The target is a DUF551 domain-containing protein from Morganellaceae.

Target sequence: MQGTNWVKVSEGLPKDYMVVLTKNNGAIVRAIFIHDEEKNPTFIHFSRNGKRRILGDVTEWYSPINARG

Starting antibody Fv, with its heavy chain (HC) and light chain (LC) each numbered sequentially: VH: EVQLVQSGAEVKKPGSSVKVSCKASGGTGRVYVVSWVRQAPGQGLEWMGGIIPVVDNTNYAQKFQGRVTITADESTSTAYMELSSLRSEDTAVYYCARLELGPNTFSLSWGQGTLVTVSS VL: NFMLTQPHSVSESPGKTVTISCTRSSGSIRSNYVYWYQQRPGSAPTTVIYRYTNRYSGVPDRFSGSIDSSSNSASLTISGLKTEDEADYYCQSAGVLSENSVFGGGTKLTVL

Modelled complex:
């Protein structure tokens, strides 16, 4: 691990449309970050079969160095 | 700006399949959606489905579920739409549209369209 | 499952203002983004308005988009009409990642 670059959601959010890793209920889950139609920060996970799920309990996120804008 | 060039017009017989390509060039990013939209002669636009390659996600309109397959080859910046079991009602112009979802600039581009004619 | 209803045609004189409505049949108009496209005869669609109200790059400021929750509709307004604005106009509802897309039936704008 290059460092301790997990960011607490309370301290910062990714830019819209970044693909990030998230800590969600003790699991590491990949998601796309956006602000939804009502400007709410939202982490969206997509399963293999095309189902999308809004992650409700994201505490921290991580972006690879090249994905930070 | 992202530019989209589609494959050429096709004439098909009923029961066959067609595969239309959509090649992107210009300022393409990592996160994007390619949608496929068709337009029968004299009719409006009809959404068929789309793909988000970075998360390997496809969605299809219920009307086309089971007959349409949308894929992408990121190494060539090309998306594909394949429609099987063609009928005369599938005669239409098929468009791709690409939405760039990067953190910088919003971009939503349309391809020039591909006429697919299904006739005996 | 919902539909977007547009008037079939509208017409107005050069220099005047026209408004094209896009009414959602069920669920809130705010549940999904609304986009507007222009299509001239024989040409591919081009993007005019994205995400309710934002003008696409290169689109003149006489084009504007709006939303009205009380009528559950979106609108495209074109002021200072020019003959070059004569085209078909489509609204589209789509999620933040273009999922679950629905197009309106289209509106033919005639500039007399």
């Amino acid at each position: 691990m290059q460092g301790t670059n997990w960011v607490k959601v309370s301290e910062g959010l990714p830019k819209d449309y970044m693909v990030v890793l998230t800590k969600n209920n003790g699991a590491i889950v990949r998601a796309i970050f956006i602000h939804d139609e009502e400007k709410n920060p939202t982490f969206i996970h997509f399963s293999r079969n095309g189902k999308r799920r809004i992650l409700g309990d994201v505490t921290e996120w991580y972006s690879p160095i090249n994905a930070r804008g | 700006e992202v530019q989209l060039v589609q494959s050429g017009a096709e004439v098909k017989k009923p029961g066959s399949s067609v595969k239309v390509s959509c090649k992107a060039s210009g300022g393409t990013g990592r996160v994007y959606v390619v949608s496929w939209v068709r337009q029968a002669p004299g009719q409006g636009l009809e959404w068929m489905g789309g793909i988000i390659p970075v998360v390997d996600n496809t969605n299809y309109a219920q009307k086309f579920q089971g007959r349409v397959t949308i894929t992408a080859d990121e190494s060539t910046s090309t998306a594909y739409m394949e429609l099987s079991s063609l009928r005369s009602e599938d005669t239409a112009v098929y468009y791709c549209a690409r939405l760039e979802l990067g953190p910088n600039t919003f971009s939503l581009s349309w391809g020039q369209g591909t006429l697919v004619t299904v006739s005996s | 499952n919902f539909m977007l209803t547009q008037p079939h045609s509208v017409s107005e004189s050069p220099g005047k203002t026209v408004t094209i409505s896009c009414t959602r049949s069920s669920g809130s108009i705010r549940s999904n983004y609304v986009y507007w496209y222009q299509q001239r005869p024989g040409s591919a669609p081009t993007t005019v308005i994205y995400r309710y109200t934002n003008r696409y790059s290169g689109v003149p400021d006489r084009f504007s988009g709006s939303i009205d929750s009380s009528s559950n509709s979106a609108s495209l307004t074109i002021s200072g009409l020019k003959t070059e604005d004569e085209a078909d106009y489509y609204c589209q509802s789509a999620g933040v990642l273009s999922e679950n897309s629905v197009f309106g039936g289209g509106t033919k704008l005639t500039v007399l």

Nothing here is measured: all structures and effects on binding are computed predictions.

The first candidate combines HC V55I in CDR-H2 with LC V96A in CDR-L3, enlarging one valine and trimming another. The starting design, our baseline, has no reliable placement on the target, so neither valine has known partners. The calculation disfavors the pair. The candidate's placement is also uncertain, leaving no contacts to explain why.

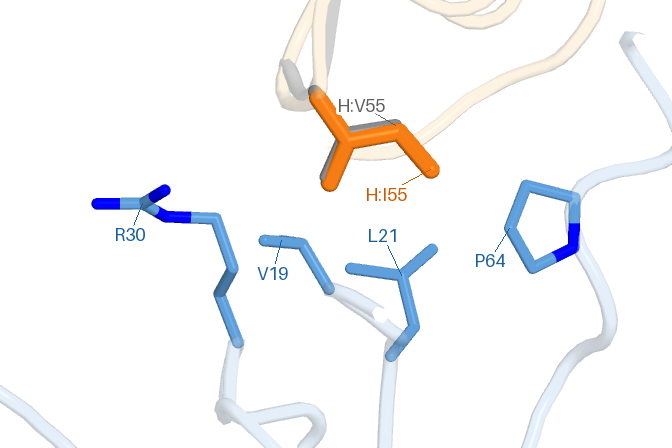
HC V55I, with the old binder laid onto the new pose, shows the old side chain in gray, the new one in orange and target V19, L21, R30 and P64 in blue. In every panel, a dashed line is a polar contact in that particular model; the text counts only contacts that most of the models share.

HC V55E/P103H puts an acid in CDR-H2 and replaces a rigid proline in CDR-H3, again at positions with no assignable contacts. This candidate is disfavored too. No dependable binding mode emerges, and the effects of the charge and the proline cannot be separated.

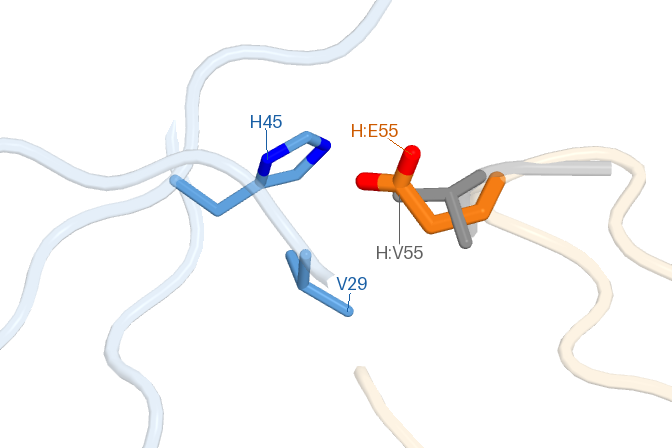
HC V55E is shown near target V29 and H45, with the old binder laid onto the new pose.

Next, HC V55L lengthens the same valine while LC N32K adds a positive charge to CDR-L1. Neither original residue has an established partner. The calculation is about indifferent, and with the pose still unresolved, the starting design remains the baseline.

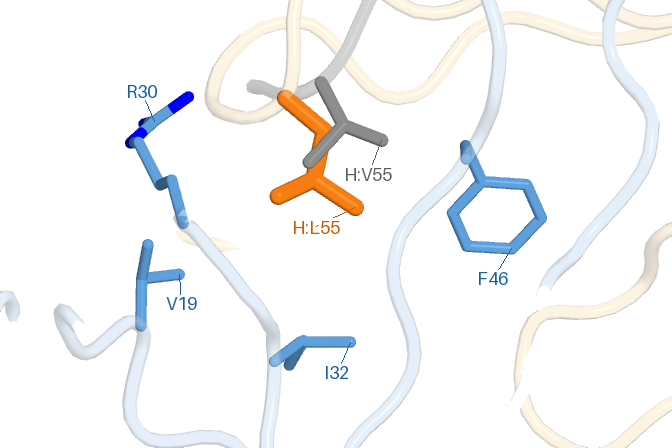
HC V55L is shown with target V19, R30, I32 and F46.

LC S31K/L97F replaces a CDR-L1 serine and a CDR-L3 leucine, both without defined contacts. The calculation favors this candidate, which becomes the baseline. A credible pose now appears, with LC F97 resting against target I32, I34 and F46, while LC K31 only grazes target E37. A broad aromatic ring suits this hydrophobic strand surface and may anchor the loop, although the two mutations are not tested apart.

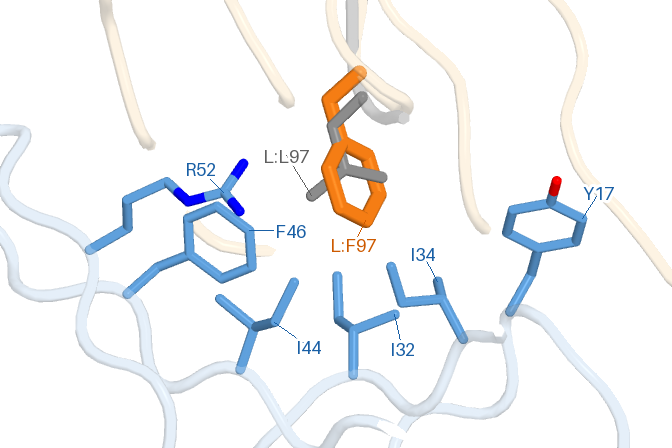
LC L97F is shown among target Y17, I32, I34, I44, F46 and R52.

HC G102Y and LC V96R bring large side chains into both CDR3 loops. In the baseline, the glycine lightly brushes target D16 and Y17, and the valine lies against target I34. The pair is strongly disfavored, and the binder loses its defined placement. Tyrosine may crowd a turn that needs glycine, or arginine may fit poorly against a hydrophobic partner.

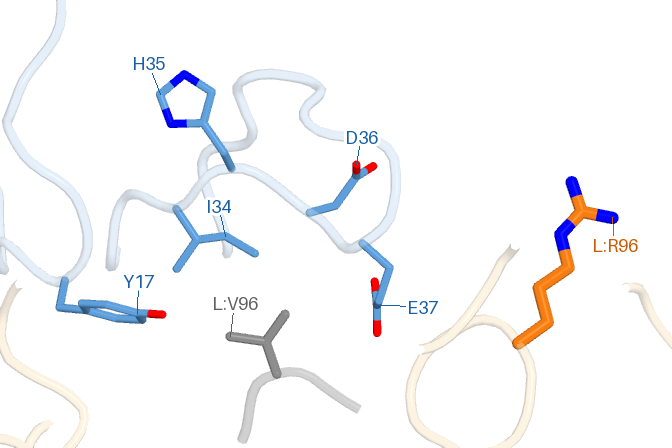
LC V96R, laid onto the earlier design's pose, is shown with target Y17, I34, H35, D36 and E37.

HC L108I in CDR-H3 and LC S98F in CDR-L3 change residues that have no persistent contact with the target. The calculation strongly favors them, and both enter the baseline. Neither new side chain engages the target steadily, but LC E99 now lies against target R52. An indirect adjustment of loop shape is plausible, though the contacts alone do not explain so large a gain.

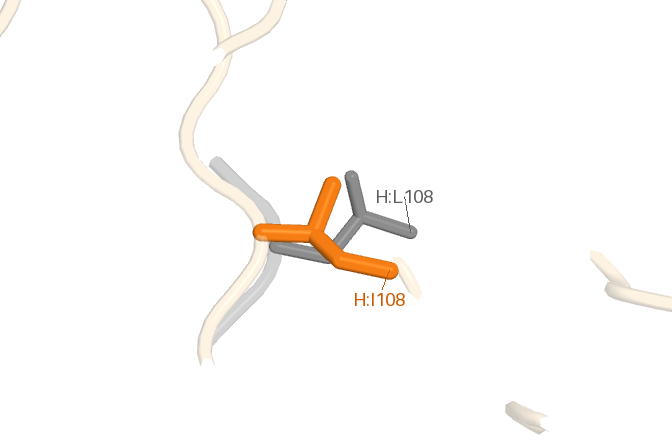
HC L108I is shown with no target residue close enough to draw.

The next candidate carries HC P103V and LC E99I. The proline sits against target K15, while the glutamate lies along target R52 and forms a salt bridge with it. This combination is strongly disfavored. HC V103 has no lasting contact, and LC I99 still meets R52 but cannot pair with its charge. LC V96 and F97 gain contacts with target Y17, apparently too little to offset the losses.

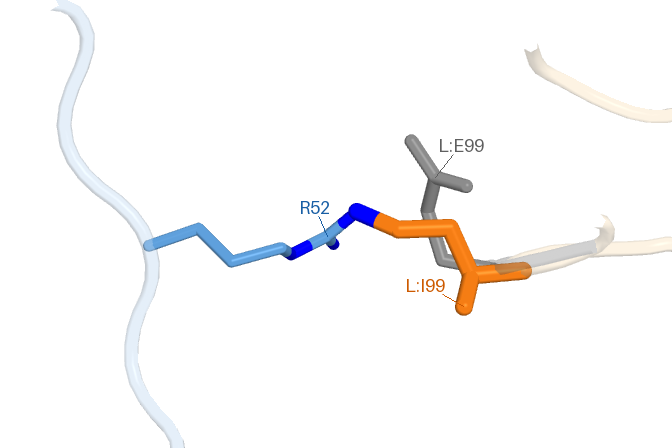
LC E99I is shown beside target R52.

HC L99A shortens a CDR-H3 side chain, and LC V34I slightly enlarges one in CDR-L1. Neither original residue touches the target consistently. The pair is favored and is carried into the baseline. The new residues also lack steady contacts, but LC V96 gains a backbone hydrogen bond to target Y17 and settles against target D36 and E37. Repacking within the antibody may let CDR-L3 sit more closely.

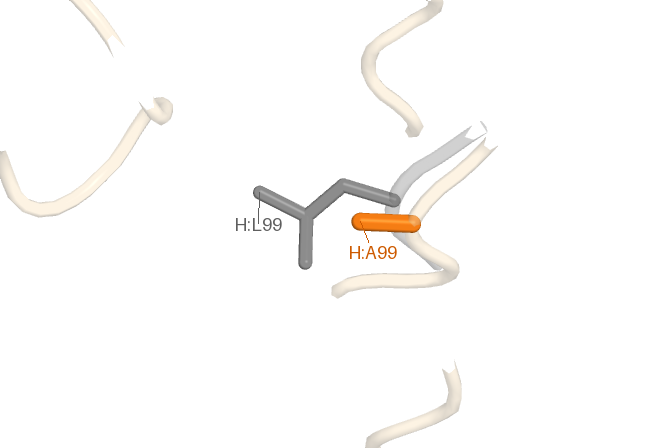
HC L99A is shown without target residues, none being near enough.

LC G95Q/E99R alters CDR-L3 at a glycine that skims target E37 and at the glutamate paired with target R52. The calculation strongly disfavors it, and no reliable pose remains. Facing R52 with another arginine probably turns attraction into repulsion, and glutamine may also strain the loop where glycine fits.

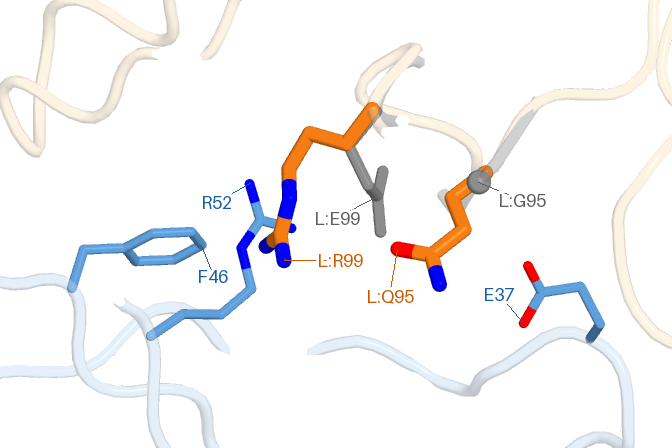
LC G95Q/E99R, laid onto the earlier design's pose, is shown with target E37, F46 and R52.

HC N57L/N104K replaces two asparagines. HC N57, in CDR-H2, contacts target F46 and G50 and hydrogen-bonds to the backbone of target S47 and K51, whereas HC N104, in CDR-H3, has no regular partner. The result is strongly disfavored. Leucine keeps the packing but cannot make those hydrogen bonds, and the lysine finds no stable contact. LC V96 also loses target D36, and LC F97 loses target I34. The amide at HC 57 probably helps position the wider interface.

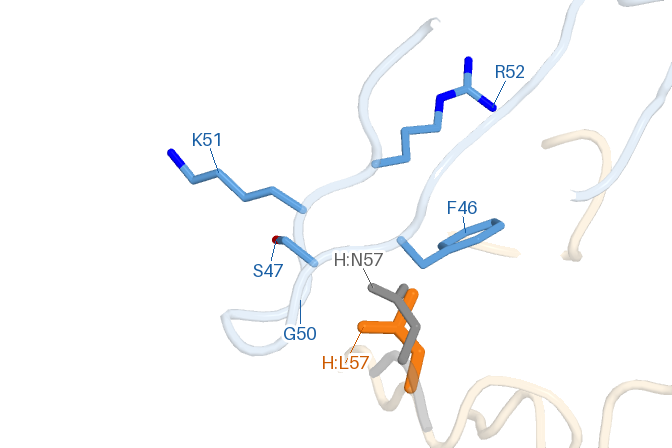
HC N57L is shown with target F46, S47, G50, K51 and R52.

LC K31S/F97L restores two starting residues. In the baseline, the lysine only grazes target E37, while the phenylalanine spans target Y17, I32, I34 and F46. The calculation disfavors the reversal. Serine grazes E37 much as lysine does, but leucine reaches only Y17 and F46, and HC N57 loses its backbone hydrogen bonds and its contact with target G50. This suggests that the ring is the more useful member of the pair, without isolating it.

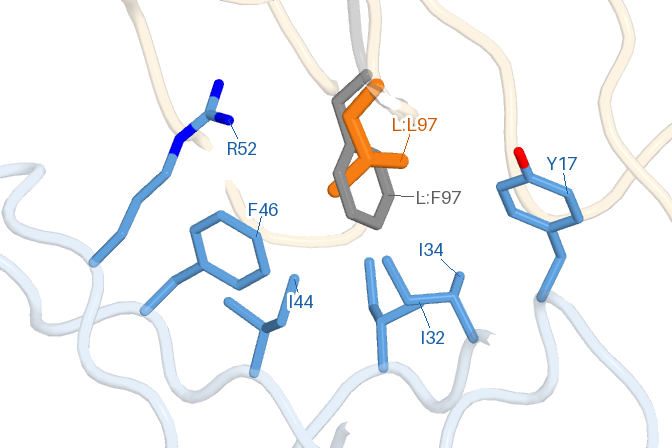
LC F97L is shown among target Y17, I32, I34, I44, F46 and R52.

HC V55I returns, now with LC E99Q. The valine rests on target I32 and F46, and the glutamate holds target R52. Conservative as they look, these mutations are strongly disfavored. Isoleucine retains the valine's partners, but neutral glutamine loses the salt bridge and scarcely reaches R52. HC N57 also parts from target G50 and K51, and LC F97 from target I34. The missing charge is a likely cause, though extra bulk at HC 55 may contribute.

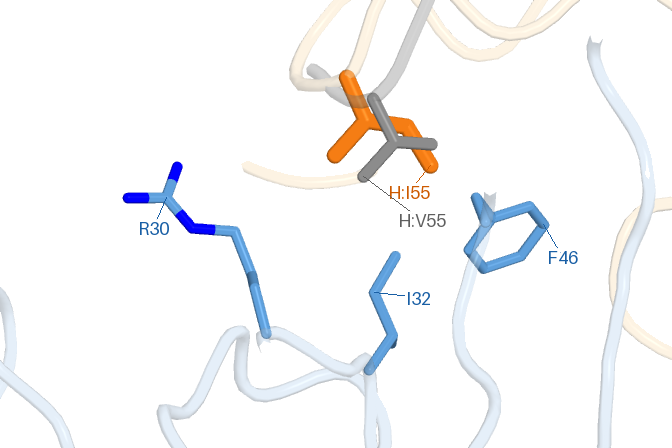
HC V55I is shown with target R30, I32 and F46.

HC V31F and LC G95H introduce rings at a CDR-H1 valine that contacts target Y17 and I32 and at the glycine beside target E37. The calculation strongly disfavors this candidate. HC F31 keeps the same partners, LC H95 hydrogen-bonds to target E37 and R52, and LC E99 gains target F46. However, HC N57 loses target G50 and K51, and HC P103 loses target K15. The added bulk seems to create local contacts at the cost of displacing the HC loops.

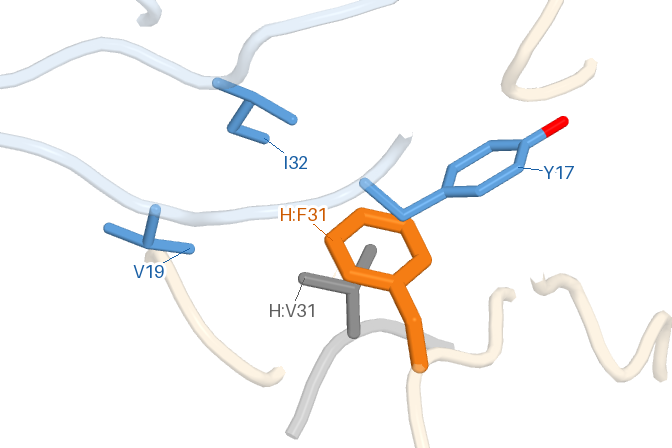
HC V31F is shown with target Y17, V19 and I32.

HC V55I/N57D changes both the valine over target I32 and F46 and the asparagine bonded to the backbone of target S47 and K51. It is strongly disfavored by the calculation. HC D57 forms a salt bridge with target R52 but gives up the asparagine's contacts, and HC I55 keeps only F46. HC P103 gains target M18, while LC F97 loses target I34. Aspartate lacks the amide's hydrogen-bond donor, which may matter more here than an added charge pair.

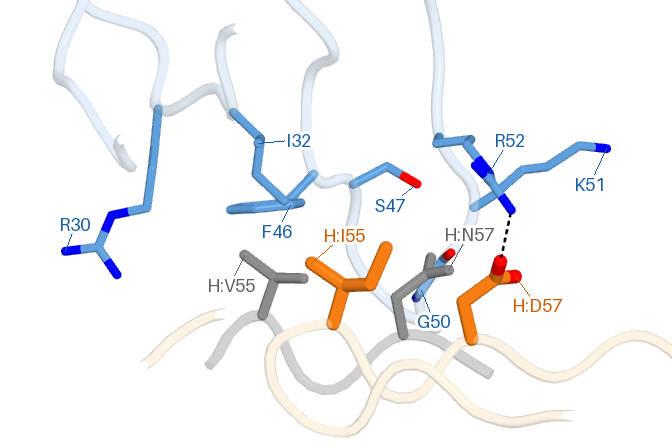
HC V55I/N57D is shown with target R30, I32, F46, S47, G50, K51 and R52.

HC R30Y in CDR-H1 comes with LC Y33D in CDR-L1. The arginine leans on target V19, close to the like charge of target R30, and the original tyrosine lies against target E37. The pair is strongly disfavored. HC Y30 makes no steady contact, and LC D33 puts an acid near E37. HC N57 loses its backbone hydrogen bonds, and LC F97 again leaves target I34. The mutations appear to exchange one repulsion for another while sacrificing packing at both sites.

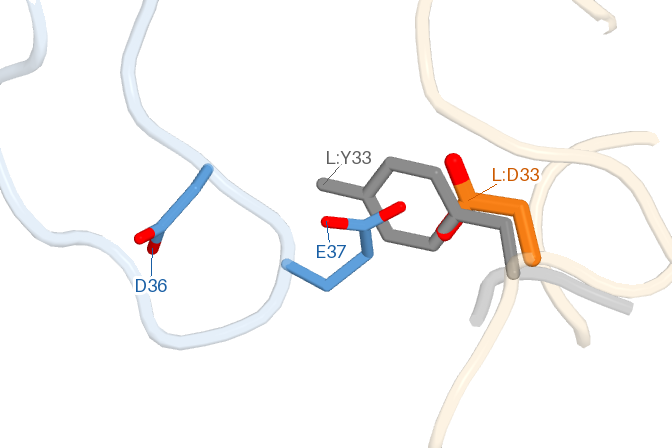
LC Y33D is shown beside target D36 and E37.

The best design overall is the standing baseline, which carries HC L99A/L108I and LC S31K/V34I/L97F/S98F. The calculation strongly favors it over the start and predicts its interface with confidence.

Final design: VH: EVQLVQSGAEVKKPGSSVKVSCKASGGTGRVYVVSWVRQAPGQGLEWMGGIIPVVDNTNYAQKFQGRVTITADESTSTAYMELSSLRSEDTAVYYCARAELGPNTFSISWGQGTLVTVSS VL: NFMLTQPHSVSESPGKTVTISCTRSSGSIRKNYIYWYQQRPGSAPTTVIYRYTNRYSGVPDRFSGSIDSSSNSASLTISGLKTEDEADYYCQSAGVFFENSVFGGGTKLTVL

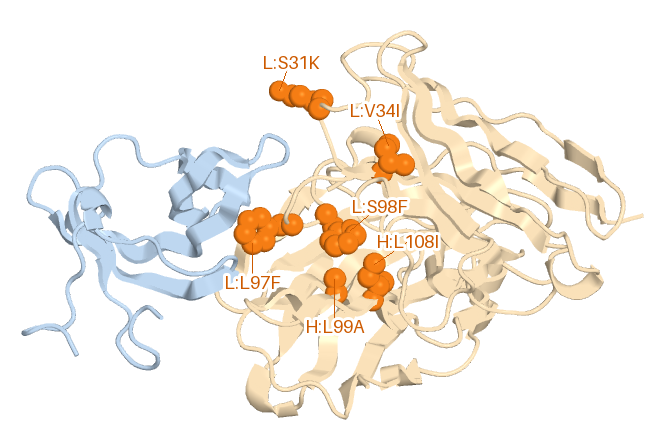
The whole final complex is shown with the target in pale blue, the binder in pale orange and side chains that differ from the start as orange spheres.

The predictions favor a binder that covers target Y17, I32, I34 and F46 with an aromatic ring at LC 97 and compact hydrophobic side chains at LC V96, HC V31 and HC V55, supported by HC I52 and L101. Around this patch, they favor an amide at HC 57 for the backbone of target S47 and K51, and an acid at LC 99 for target R52. HC P103 against target K15 and LC Y33 against target E37 also appear worth keeping. The modelled salt bridge from HC D56 to target R48, and hydrogen bonds from LC R51 to target Y17 and the HC V54 backbone to target R30, remain untested.

Because mutations come in pairs, these preferences are inferences. The predictions argue against removing the acid at LC 99 or the amide at HC 57, placing an acid beside target E37, and putting bulky residues at HC G102 or LC G95. Added contacts do not appear to help when they displace established ones, whereas changes among hydrophobic residues just outside the interface can improve predicted binding, probably by positioning the loops that touch the target.